Side-chain replacements in a minibinder directed at CutA

The target was the cation tolerance protein CutA.

Target sequence: MTMLFILTMVPKGKSDELSRKIVEEKLAGCSLIVNLQDSKFFWEGKLTHEKEDLIIFKTLEKNSEKIFKRIKELHPYETPFIGQIKLDKTNTEYENWLREVIG

Starting minibinder sequence: NLSPELVARIARIIGAELFDADEVKVTSDAEEDGDDIIVRAVAVVTKGDDVTTLHMHFRAPKNGPRRK

Structure prediction before any mutation:
Amino acid sequence: MTMLFILTMVPKGKSDELSRKIVEEKLAGCSLIVNLQDSKFFWEGKLTHEKEDLIIFKTLEKNSEKIFKRIKELHPYETPFIGQIKLDKTNTEYENWLREVIG
Amino acid sequence: NLSPELVARIARIIGAELFDADEVKVTSDAEEDGDDIIVRAVAVVTKGDDVTTLHMHFRAPKNGPRRK
């Protein structure tokens, strides 16, 4: 059973509710929120920028489908960015803690 | 917008925040799949003698997100 990071980006100020619900529902053991200074992107040929937060959920591979579905339901964007990161190794003690928290 | 550059930035953030890394080396590849862009990356995160490899897979719409 492998530890997995699931990531998404939300507008600044929208990360607390999403991250809290995911952790409360035990889909992830914890979350890390990283404020991005500027998020720049093109929309309809115009440079648009918005302040965004990156949310990193630490979870288990068994939850990947559930957490993806739930993030899409809760996300302020209709078509959100969601990513996953697999690690080739992790700390065994941390994985055991994560298993206990998630159940 | 999802891009190899964004994925590399995310890898460096993870290296710094979660691994206190000395070095993060990122190799990435992007491709289109219909209306989506896919970025796959391998990030090698080094802290002293510890080396951790991150296998990253990201998908997003090419035209960016829409609010609900």

All structures and effects on binding described here were computed rather than measured.

Step 1 introduced F58Y, which was predicted to bind far worse than the reference, the best design at any given step and here the starting sequence. Binder F58, on the third strand, had rested against target F81, G83 and I85, whereas the variant could not be placed reliably on the target. Tyrosine adds only a hydroxyl, so this nonpolar site may have lacked room or a hydrogen-bonding partner for it.

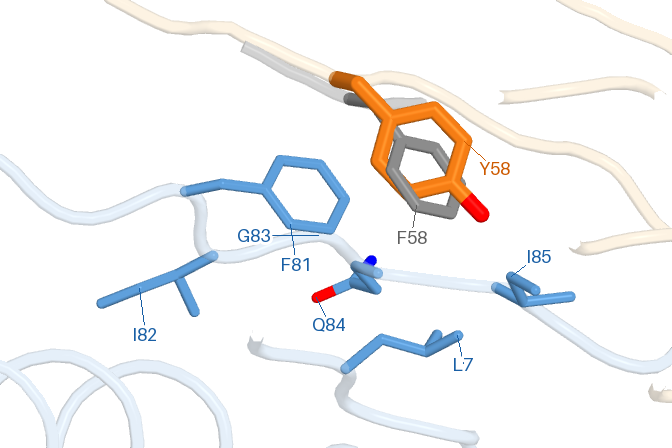
F58Y near target F81, G83 and I85, with the old side chain in gray, the new one in orange and target residues in blue. Dashes in these pictures mark polar contacts in a single prediction; the text counts only contacts that most of the models share.

Step 2 tested M56Q, which conferred diminished predicted binding relative to the reference. This third-strand position touched target I85 both before and after the replacement. Glutamine resembles methionine in length, but its polar amide was probably a poorer neighbor for the hydrocarbon side chain of isoleucine.

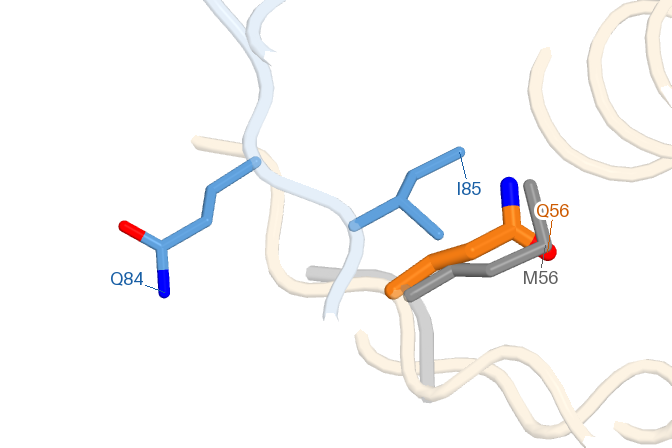
M56Q beside target Q84 and I85.

In step 3, the L54K variant performed far worse than the reference in the prediction. Binder L54, also on the third strand, had lain against target I85 and L87, and with lysine no dependable binding arrangement emerged. A likely cause was the cost of holding a charge against these hydrophobic residues.

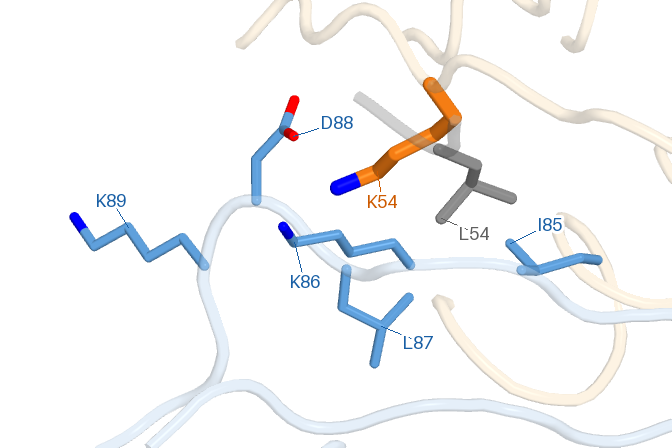
L54K with the target segment from I85 to K89.

The replacement in step 4, K68E, was predicted to destabilize binding. At the binder's C terminus, K68 had hydrogen-bonded to the backbone of target K72, E73 and H75, formed a main-chain hydrogen bond with P76, and lain along P76, Y77 and E78. Glutamate kept only a contact with P76. Lysine can donate hydrogen bonds to the carbonyls exposed at the end of a helix, whereas a carboxylate cannot, which plausibly explained the loss.

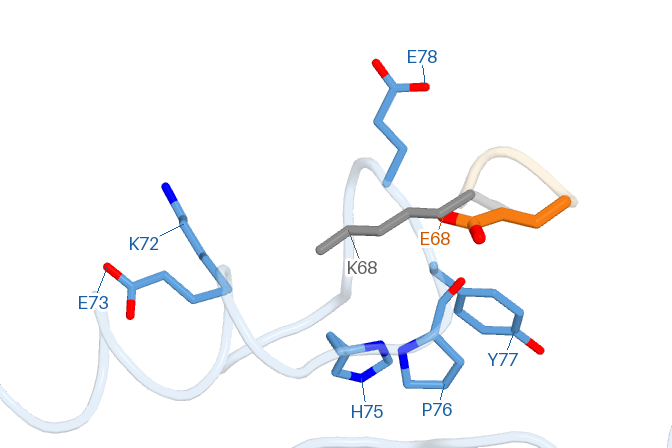
K68E near target K72, E73, H75, P76, Y77 and E78.

Step 5 introduced L18Y, and according to the prediction the variant bound worse than the reference. On the first helix, binder L18 had contacted target F5, L32 and K58. Tyrosine retained these and also reached I56, but among other shifts, binder I10 lost target F81 and binder T53 lost a hydrogen bond to target D88. The larger ring may have nudged the binder out of its preferred position.

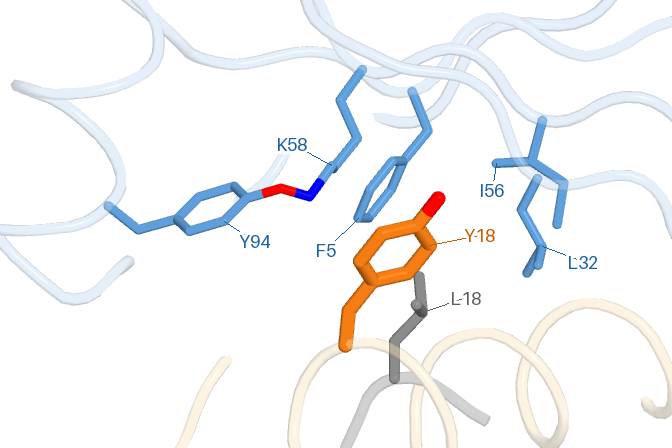
L18Y among target F5, L32, I56 and K58.

In step 6, M56L conferred greatly diminished predicted binding compared with the reference. Leucine still touched target I85, and some contacts appeared elsewhere, but binder V51 lost its hydrogen bond to target K89 and binder P61 left target T79. Since both glutamine and leucine fell short, the site appeared to prefer a side chain that was at once nonpolar, unbranched and flexible.

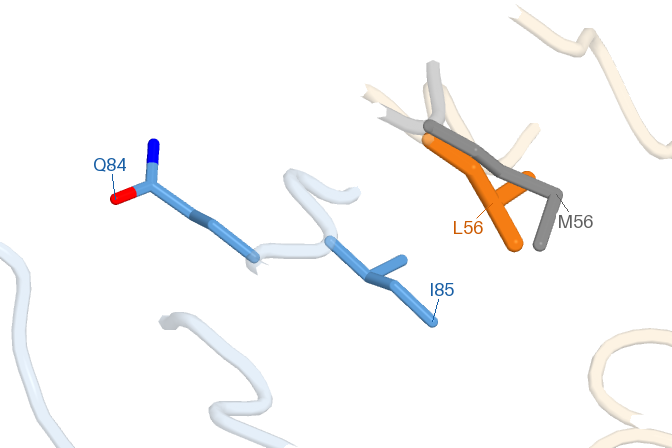
M56L next to target Q84 and I85.

In step 7, the L6R/R40T/H57N variant performed better than the reference in the modelled complex. On the first helix, R6 preserved the contact that leucine had made with target M9 and added a salt bridge to target E52. Binder position 40, on the second strand, had no persistent target contact in either form, and N57 kept the main-chain hydrogen bond to target Q84. Binder I10 also gained target M9, while binder R67 lost its salt bridge to target E50. Arginine, with a hydrocarbon stem and a charged tip, seemed well suited to its surroundings, although its contribution was not isolated. All three replacements entered the reference.

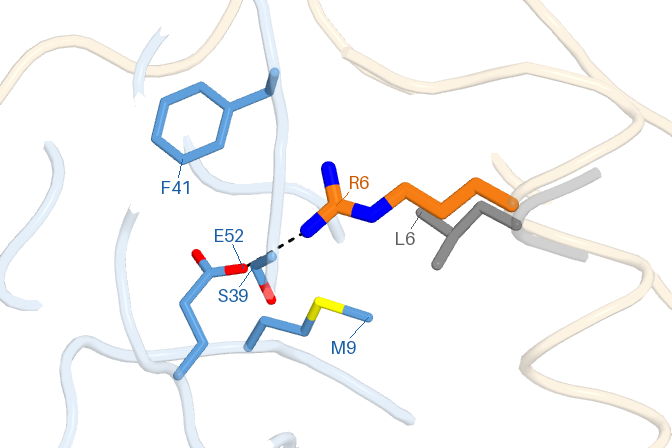
L6R with target M9, S39, F41 and E52.

Step 8 combined E17D/T53S/N63A, which was predicted to be strongly destabilizing for binding. On the third strand, S53 kept the backbone-mediated bonds to target D88 but lost the side-chain hydrogen bond that threonine had made with it. Helix position 17 traded a glancing contact with target L32 for one with V34, and loop position 63 lost its faint contacts with target F42, W43 and E44. Binder L18 and T52 also parted from target K58 and L87, respectively. A looser hold on D88 may have contributed, but the three effects could not be separated.

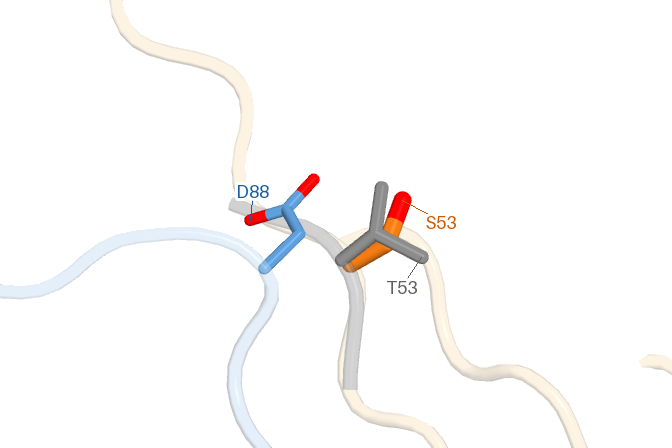
T53S beside target D88.

Step 9 tested I14V, which was predicted to bind better than the reference. In the first helix, binder I14 had only grazed target F5, L7, I56 and I85, whereas valine settled against F5. Being one carbon smaller, it may have let the helix sit more snugly on the hydrophobic face of the target sheet. I14V was carried forward.

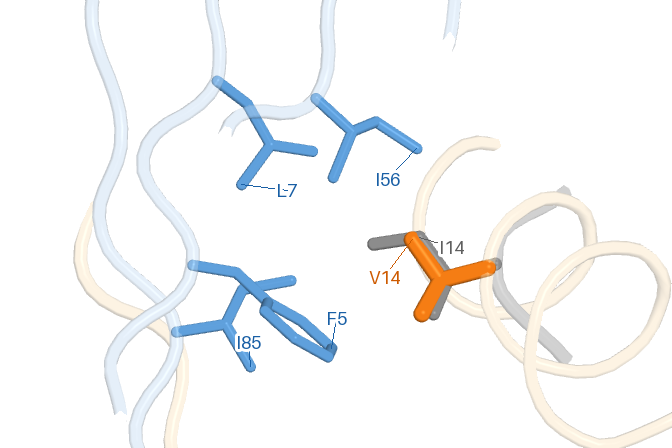
I14V facing target F5, L7, I56 and I85.

In step 10, L18V/I37V/M56L conferred diminished binding in the prediction, judged against the reference. Binder L18 had reached target F5, L32, I56 and K58, but the shorter valine reached only F5. Binder position 37 had no lasting target contact, and L56 still touched target I85, although binder F58 no longer did. Both the reduced reach at position 18 and M56L, already unfavorable alone, were plausible causes.

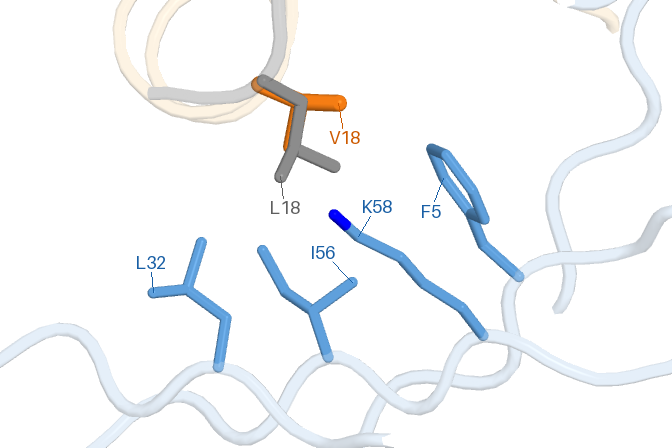
L18V with target F5, L32, I56 and K58.

In step 11, the V44I variant was predicted to perform on par with the reference and was not retained. Neither side chain at this second-strand position engaged the target persistently, consistent with a conservative replacement away from the interface having little effect.

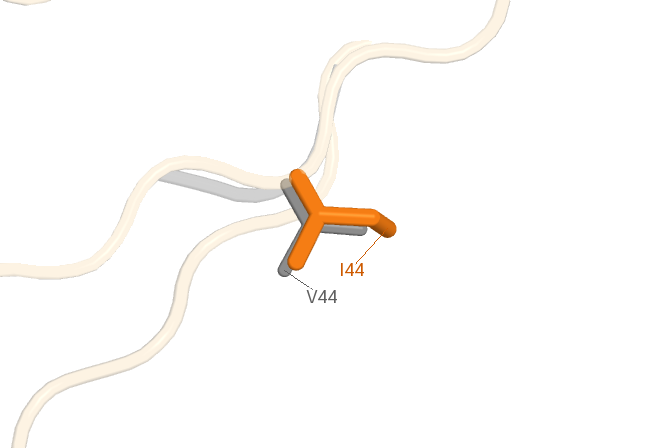
V44I, with no target residue close enough to be drawn.

Step 12 combined R9K/I13T/V51L, a set computed to destabilize binding. In the first helix, R9 had brushed target L36 and D38, while lysine brushed only D38, and T13 touched target V34 as isoleucine had. On the third strand, L51 preserved the backbone hydrogen bond to target K89. A salt bridge between binder R66 and target E78 was lost. Placing polar threonine against valine may have been costly, but the modest contact changes did not identify a cause.

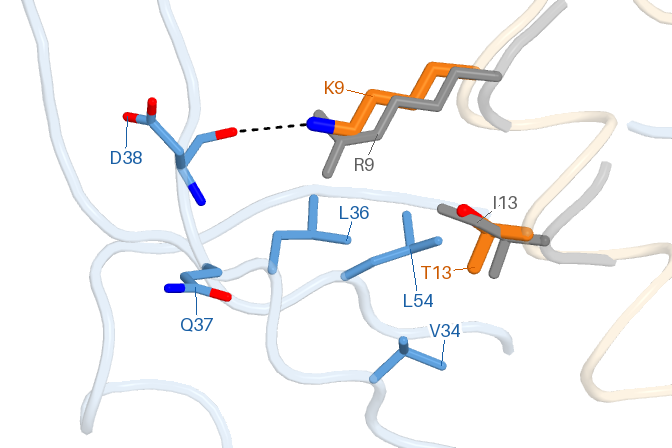
I13T and R9K near target V34, L36 and D38.

Step 13 introduced A41G, and according to the prediction the variant bound better than the reference. Neither residue at this second-strand position held a contact with the target. Elsewhere, binder L54 lost target L87, binder F58 lost target L7, and binder R66 lost its salt bridge to target E78. The contacts therefore did not explain the gain, which may have arisen from an adjustment within the binder's own fold. A41G joined the reference.

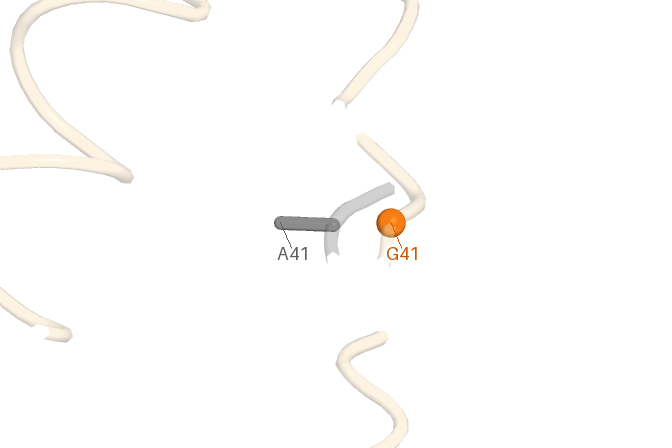
A41G, which has no target residue near enough to show.

In step 14, F19I/L54E/P61F conferred sharply diminished predicted binding relative to the reference. Binder F19, on the first helix, had contacted target F5 and L87, while on the third strand L54 had contacted target I85 and P61 target T79. The variant's position on the target was too uncertain to assign contacts. A charge at position 54 echoed L54K, although removing the ring at 19 or adding bulk at 61 could also have been responsible.

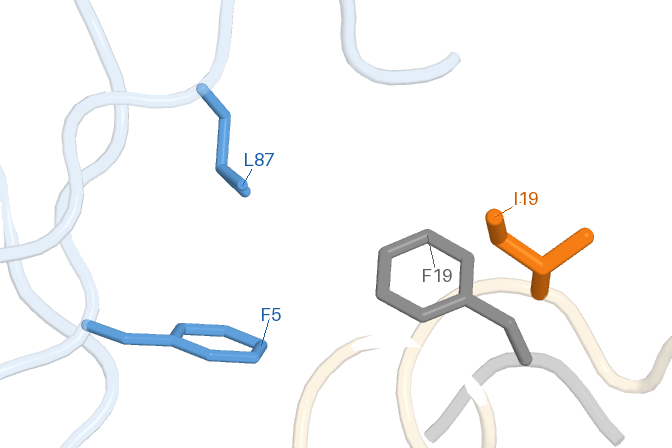
F19I beside target F5 and L87.

In step 15, the H55N variant performed about as well as the reference in the prediction, and histidine was kept. Both residues made the same main-chain hydrogen bond with target K86. Such strand pairing does not directly involve the side chain, which probably explained the tolerance.

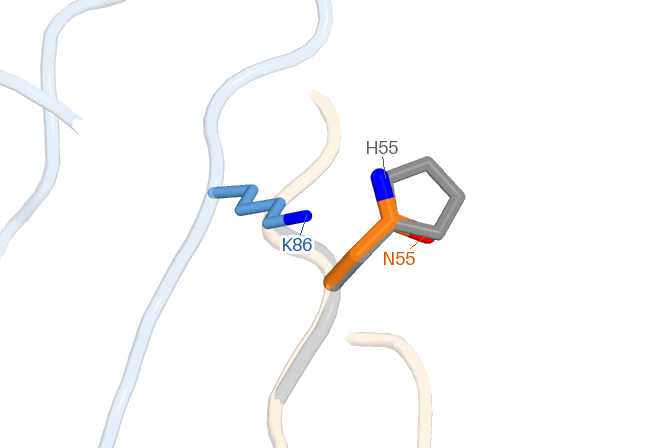
H55N next to target K86.

Step 16 tested L18D/N57E/R59L, for which the computed verdict was destabilizing. D18 kept target F5 and formed a salt bridge with target K58, but gave up leucine's contact with target L32. Neighboring binder F19 also lost target F5. On the third strand, E57 and L59 preserved the main-chain hydrogen bonds to target Q84 and I82. The new charge pair may not have repaid the lost hydrophobic contact, though L18D was not tested alone.

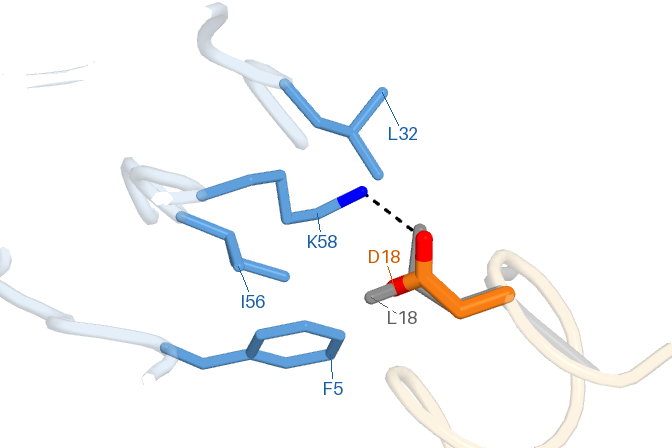
L18D among target F5, L32, I56 and K58.

The best design overall was that of step 13, carrying L6R/I14V/R40T/A41G/H57N. It was predicted to bind far better than the starting design, and its interface was modelled with confidence.

Final minibinder sequence: NLSPERVARIARIVGAELFDADEVKVTSDAEEDGDDIIVTGVAVVTKGDDVTTLHMNFRAPKNGPRRK

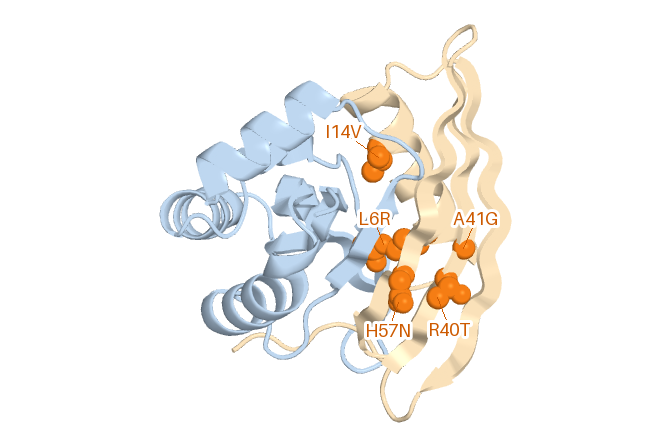
The final complex, with the target in pale blue, the binder in pale orange and side chains that differ from the start as orange spheres.

Taken together, the predictions favored a binder strand paired with target I82 to D88 through the main chain of binder positions 53, 55, 57 and 59. Asparagine was tolerated at 55, and threonine, which also bonded to target D88 through its side chain, was retained at 53. The intervening side chains needed to be nonpolar and well fitted around target F81 and I85, with leucine at 54, methionine at 56 and phenylalanine at 58. Charge at 54, an amide or early branching at 56, and a hydroxyl on the ring at 58 were disfavored.

On the binder helix, the predictions favored compact valine at 14 and leucine rather than tyrosine at 18, facing the hydrophobic patch around target F5. Isoleucine at 13, phenylalanine at 19 and arginine at 6, the last pairing with target E52, belonged to the best design, although their support came from combined replacements. At the binder's C terminus, the predictions favored lysine over glutamate at 68, where it could donate hydrogen bonds to the backbone of target K72, E73 and H75.